# Tuning a minibinder against a CarD family regulator

A histidine next to a stretch of exposed β-strand marks the site on this target, a CarD family transcriptional regulator from Actinomycetota.

Target sequence: MGREFREGDLVVYPSHGAGVVTGTEEKTVLGEVRKYYRVYISDAGLTLSVPADGSNLRPCADEASIEEALDMLGREVTEMPSNWSHRLKHNQEKIKSGELLEVAEVVRNLSVYSREHDLSTGERSTLMRARQILVSEIAAVRGLELPEAERLVNRALKGGGAAG

The starting 91-residue minibinder: DESDDYQLVEASAEAAEVLGEAFGPIDAGTPVVVEMTDPNGDEVTLYLRLNEDGSYLVFIEAPADVSLETVLNILRPHLTDEQFERFLRLL

Folding the sequences together gives this model.
Amino acid sequence: MGREFREGDLVVYPSHGAGVVTGTEEKTVLGEVRKYYRVYISDAGLTLSVPADGSNLRPCADEASIEEALDMLGREVTEMPSNWSHRLKHNQEKIKSGELLEVAEVVRNLSVYSREHDLSTGERSTLMRARQILVSEIAAVRGLELPEAERLVNRALKGGGAAG
Amino acid sequence: DESDDYQLVEASAEAAEVLGEAFGPIDAGTPVVVEMTDPNGDEVTLYLRLNEDGSYLVFIEAPADVSLETVLNILRPHLTDEQFERFLRLL
């Protein structure tokens, strides 16, 4: 599947959060000319040039998907493997899918699970990364500051806990 | 006054590990380029490649007239306190 970006597109680059494509250029890097996307991540003050082919760059979700993700955080958890190492792999695969709803599901399931159980070190790291990705993307799509987006996520998680 | 001259330095294995932690993960193979500036317009460019064995190859590029202190100041916001202390010990 060919994925093309244009100037102004909202994107996510792993571990850096949301950014905006500011251009496309051919760059000579280590003697080889390749097409690169230029991405600006404003809260970090970074400009990244990532290869157009073979990169993990993905589009930010649309507003409807953001609403659905927030709504999902309040819904009943889904089944996870009972063994912690299988659970870790399960959740890491959902994060790798690049789908917003899959990431939101990880945040919900691990957040709820952590209320009654200790997370392993790997699971705690996975939750933190999934949460960071989700919050950053919500903030970018809605034009919010990171603390406001974080409050939306926290509120959505708490609102779902009332189901009897 | 040779402000258009650049210096390009390959990071040591230990320094590359720190920078890879800070600016990764990236896809293996094709290098990613990271450009940073400060309010004065001074710039630092990193070229990062993830090797098959999980290690990083990192080159640091800056104008020849930019001091090490300026390079460190530009890098500082992107490093945790522990990463920065590790990086300083390598200098």

All structures and outcomes here were predicted by a model, and none was tested experimentally. Substitutions always refer to the binder.

## 1. F23→D

Loop residue F23 rested against the target's H16 and L46, with a backbone hydrogen bond to H16. F23→D made for a far worse predicted binder, with no reliable placement on the target. A short, charged side chain probably could not replace the ring's nonpolar contact.

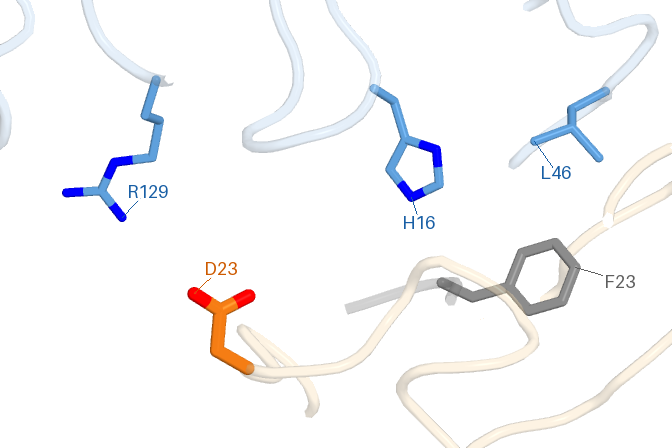
F23→D laid onto the earlier pose near target H16, L46 and R129, with the old side chain gray, the new one orange and target residues blue. Each close-up shows one of several predicted models, with close polar atoms joined by dashes; only those that persist from model to model count as bonds in the text.

## 2. G24→W, D27→V, P31→A

In the same loop, G24 made a backbone hydrogen bond to target S15, and D27 touched target S55 and hydrogen-bonded to N56. On the second strand, P31 lay against target V29 and L30 and bonded to Y36 through its backbone.

The binding outlook was likely positive, and this variant became the running best. W24 reached target K96, V27 settled against G54 and S55, and A31 kept the Y36 bond. Binder P25 also gained a backbone bond to target Y13, and binder R49 a salt bridge to target E32. Added nonpolar surface may have helped, but no single substitution can take the credit.

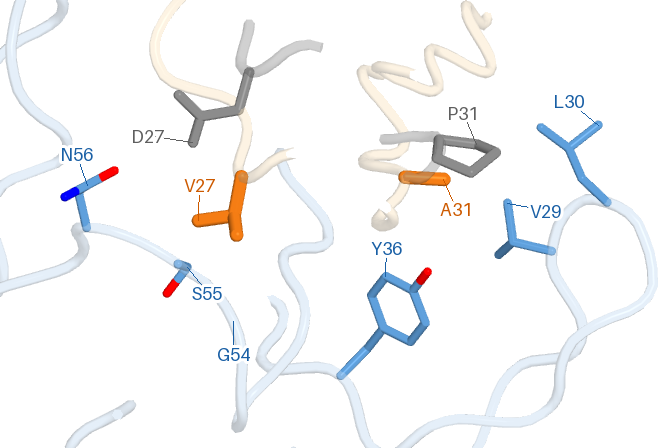
P31→A and D27→V near target V29, L30, Y36, G54, S55 and N56.

## 3. V34→H, E35→D, F59→S

V34 touched target L48, and F59 touched target L30. E35 paired its backbone with target T47 and formed a salt bridge to R38. The modelled combination appeared to impair binding severely, leaving no dependable pose. Putting polar side chains against two leucines was a plausible cause.

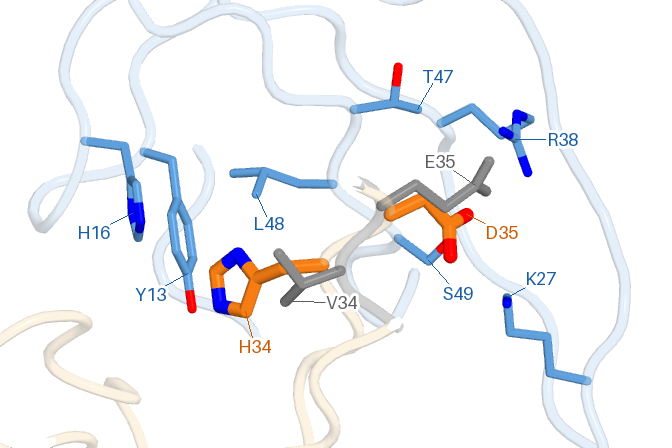
E35→D and V34→H near target R38, T47 and L48.

## 4. F23→K, A31→L, E35→D

F23 sat against target H16 and L46, A31 bonded to Y36, and E35 engaged R38 and T47. These substitutions made for a much worse predicted binder that the model could not place with confidence. A charge at position 23 was suspect, given variant 1, though the other changes could have contributed.

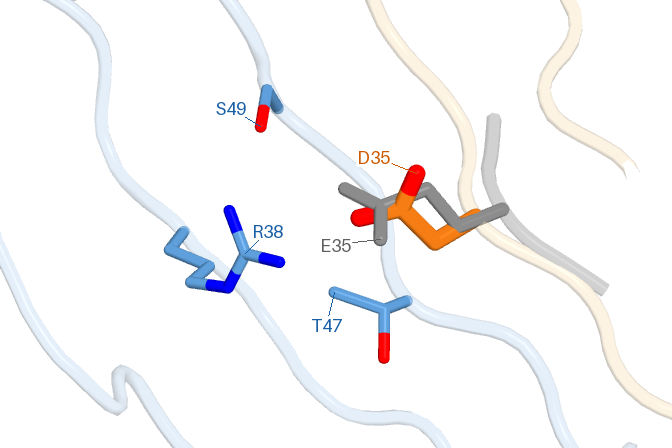
E35→D laid onto the earlier pose near target R38, T47 and S49.

## 5. V32→K, V34→H, R49→H

V32 and V34 contacted target V50 and L48, while binder R49 touched target L30 and paired with E32. The binding outlook was strongly negative, and no convincing complex emerged. Two hydrophobic strand positions had turned polar and a salt-bridging arginine was gone, any of which might explain it.

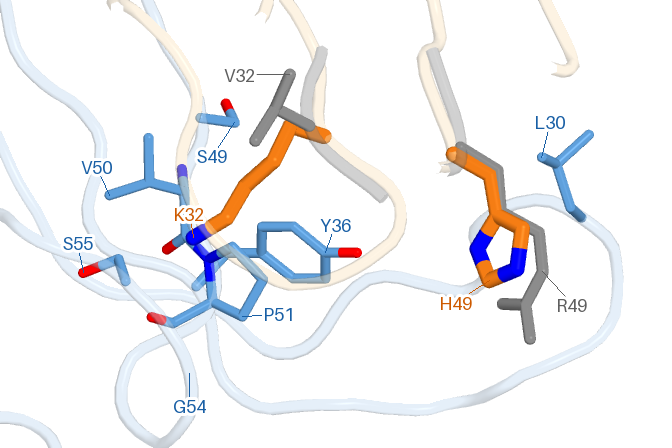
R49→H and V32→K laid onto the earlier pose near target L30, Y36 and V50.

## 6. L57→K

L57, on the fourth strand, only grazed target L30. L57→K appeared to leave modelled binding about the same, and the running best stayed. The lysine made no lasting target contact, suggesting a peripheral position.

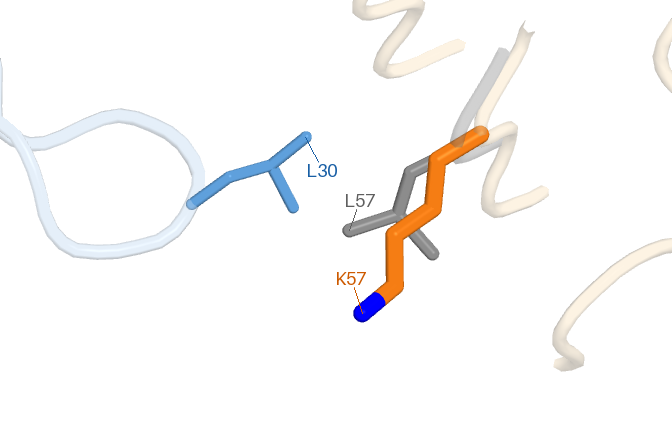
L57→K near target L30.

## 7. V32→I

V32 rested on target V50. V32→I made for a better predicted binder and became the new running best.

I32 still touched V50, and its extra carbon probably filled the space better while keeping the β-branching that suits a strand. Farther away, binder W24 gained contact with target P14 and backbone hydrogen bonds to S15, hinting at a better-seated loop.

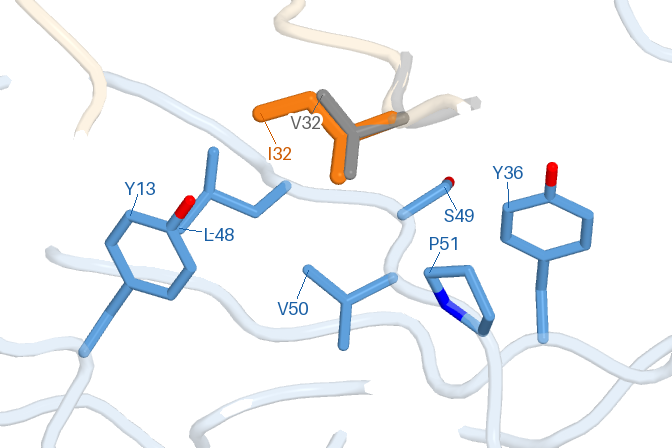
V32→I near target Y13, Y36, L48 and V50.

## 8. V33→N, F59→L, P77→V

V33 touched target V29 and S49 and paired with the S49 backbone. F59 lay on target L30, and helix residue P77 brushed target R129. The binding outlook was likely negative, by a wide margin.

N33 kept the backbone bond but lost the packing, L59 still reached L30, and V77 made no steady contact. Losing nonpolar cover over target V29 may have hurt, though it was not tested alone.

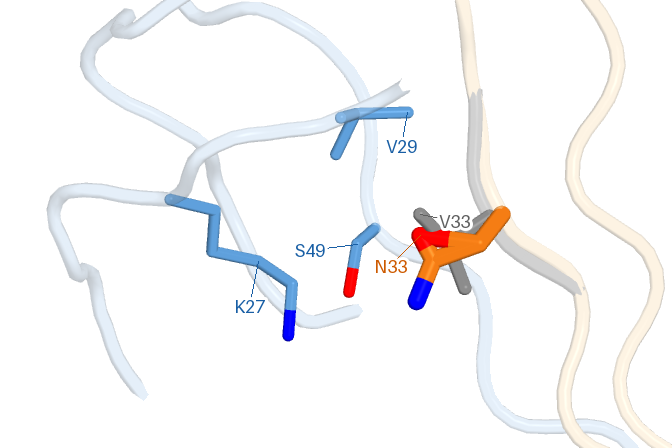
V33→N near target K27, V29 and S49.

## 9. P25→R, V33→I, F59→L

P25 nestled against target Y13, P14 and N56 and bonded to Y13 through its backbone. V33 met target V29 and S49, and F59 met L30. This set appeared to impair modelled binding greatly.

I33 and L59 kept those contacts, but R25 scarcely reached Y13, and binder W24 lost its P14 contact and S15 bonds. The rigid proline had probably organized the loop. Still, F59→L appeared in both this variant and variant 8, so it could not be cleared.

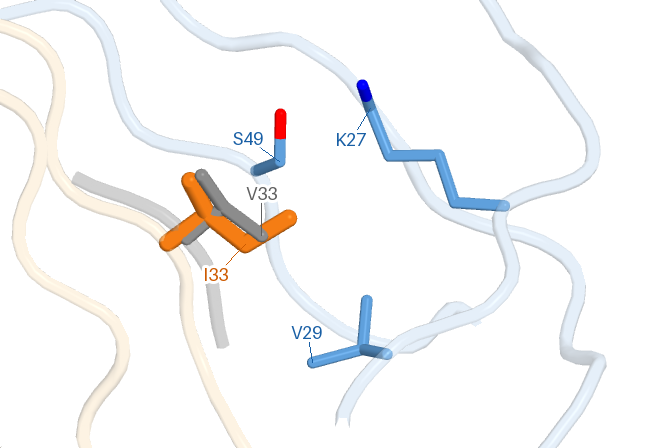
V33→I near target K27, V29 and S49.

## 10. A22→G, E35→L, M36→W

A22, in the first helix, lightly touched target S15 and H16. E35 paired with the target's T47 backbone, and M36 lay on L46. The substitutions made for a far worse predicted binder.

L35 and W36 kept their partners, while G22 lost touch and binder W24 slipped from target P14 and S15. A flexible glycine might have loosened the loop, or the bulky W36 might have shifted the fit.

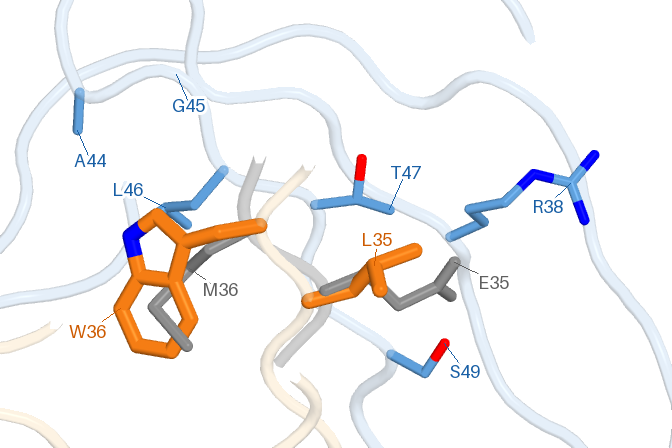
E35→L and M36→W near target R38, L46 and T47.

## 11. F23→Y

F23 touched target H16 and made a backbone bond to Y13. With F23→Y, the binding outlook was likely negative.

Y23 moved against target S15 and K96 and bonded to H16 through its backbone. Binder W24 lost its contacts with target P14 and I95 and its backbone pairing with S15. As with the charged replacements, added polarity seemed unwelcome here.

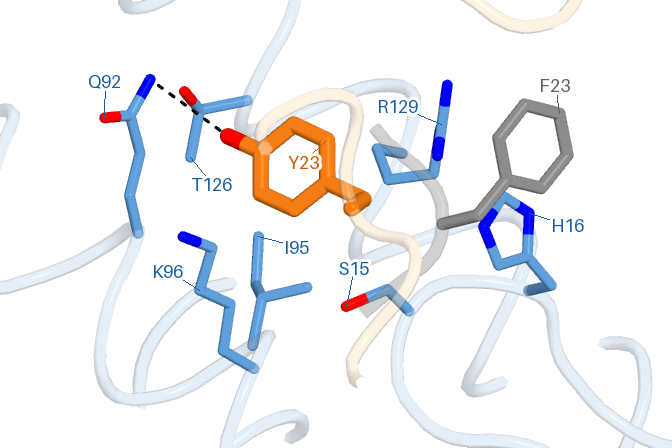
F23→Y, with the old binder laid onto the new pose, near target S15, H16, I95 and K96.

## 12. A31→V

A31 contributed only its backbone bond to target Y36. A31→V appeared to impair modelled binding.

V31 kept that bond and added contact with target V29 and L30, yet binder W24 lost its P14 contact and S15 bonds. The larger side chain may have nudged the binder at the loop's expense, so extra local contact was no guarantee of improvement.

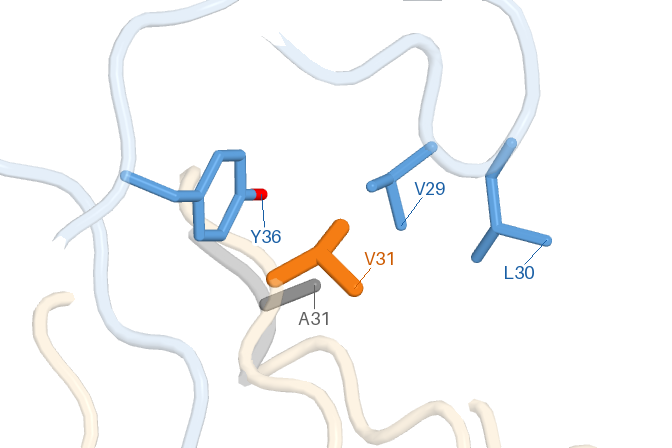
A31→V near target V29, L30 and Y36.

## 13. Y47→Q

Binder Y47, on the third strand, leaned on target L30. Y47→Q made for an essentially unchanged predicted binder and was not kept. Q47 reached the same leucine, so the ring seemed dispensable.

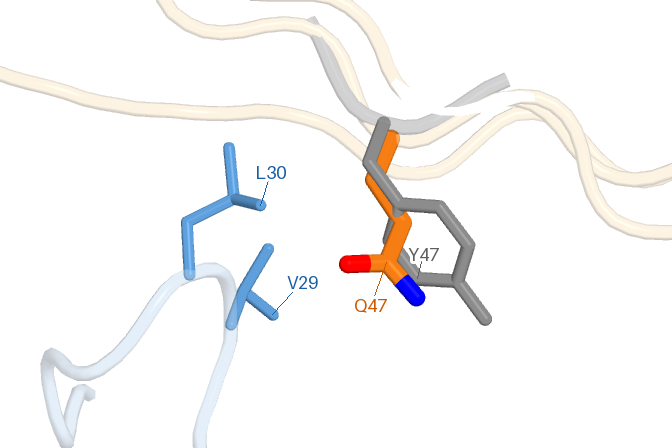
Y47→Q near target V29 and L30.

## 14. S3→D, D4→S, V27→A

S3 and D4 had no steady target contact, and V27 touched target G54. The binding outlook was likely neutral, so the running best stood. D3 and S4 stayed clear of the target and A27 only skimmed G54, suggesting that the valine contributed little.

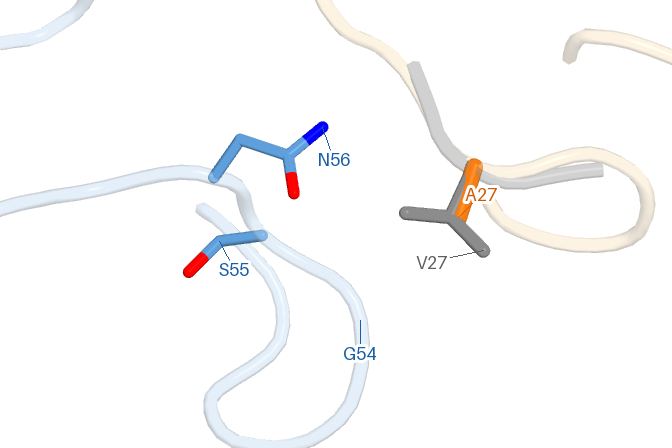
V27→A near target G54, S55 and N56.

## 15. W24→F, E35→D, L57→I

W24 spanned target P14, S15, I95 and K96, with backbone bonds to S15. E35 paired with target T47, and L57 grazed L30. The modelled trio appeared to impair binding.

F24 still touched S15 and K96 but lost P14 and I95, and its backbone bonded to H16 instead. D35 kept the T47 pairing, and I57 made no steady contact. The smaller ring was the likeliest cause, although it was not isolated.

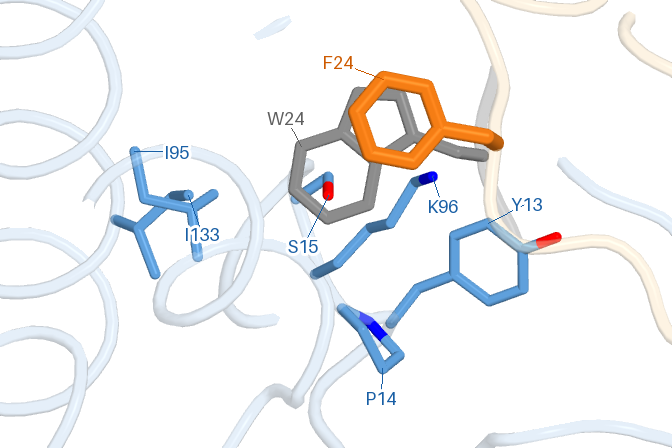
W24→F near target P14, S15, I95 and K96.

## What this target wants

The overall best was variant 7, carrying G24→W, D27→V, P31→A and V32→I. It was predicted to bind far better than the start, with a confidently modelled interface.

Final sequence: DESDDYQLVEASAEAAEVLGEAFWPIVAGTAIVVEMTDPNGDEVTLYLRLNEDGSYLVFIEAPADVSLETVLNILRPHLTDEQFERFLRLL

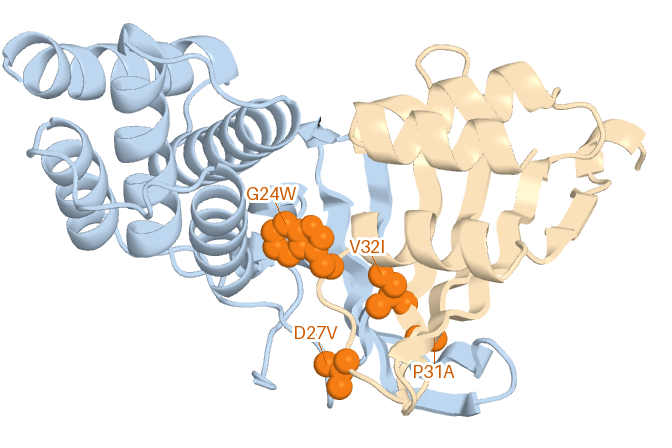
The final complex, with the target pale blue, the binder pale orange and side chains that differ from the start as orange spheres.

The predictions favored a binder strand pairing with target T47 and S49 through the backbones of positions 35 and 33. Along it, they favored nonpolar side chains: I32 on target V50, V33 on V29, V34 on L46 and L48, and M36 on L46. Position 31 did best with a small alanine.

They also favored a closely fitted loop, with F23 on target H16, the large W24 ring reaching P14, I95 and K96, and P25 against Y13. Binder positions 27, 47 and 57 tolerated the changes tried with little predicted effect.

The changes to avoid were polarity at position 23, extra bulk at 31 and anything that pulled W24 from target P14 and S15. Polar residues at 32 through 34 and replacements for P25 or F59 also looked unfavorable, though that evidence came only from combined substitutions.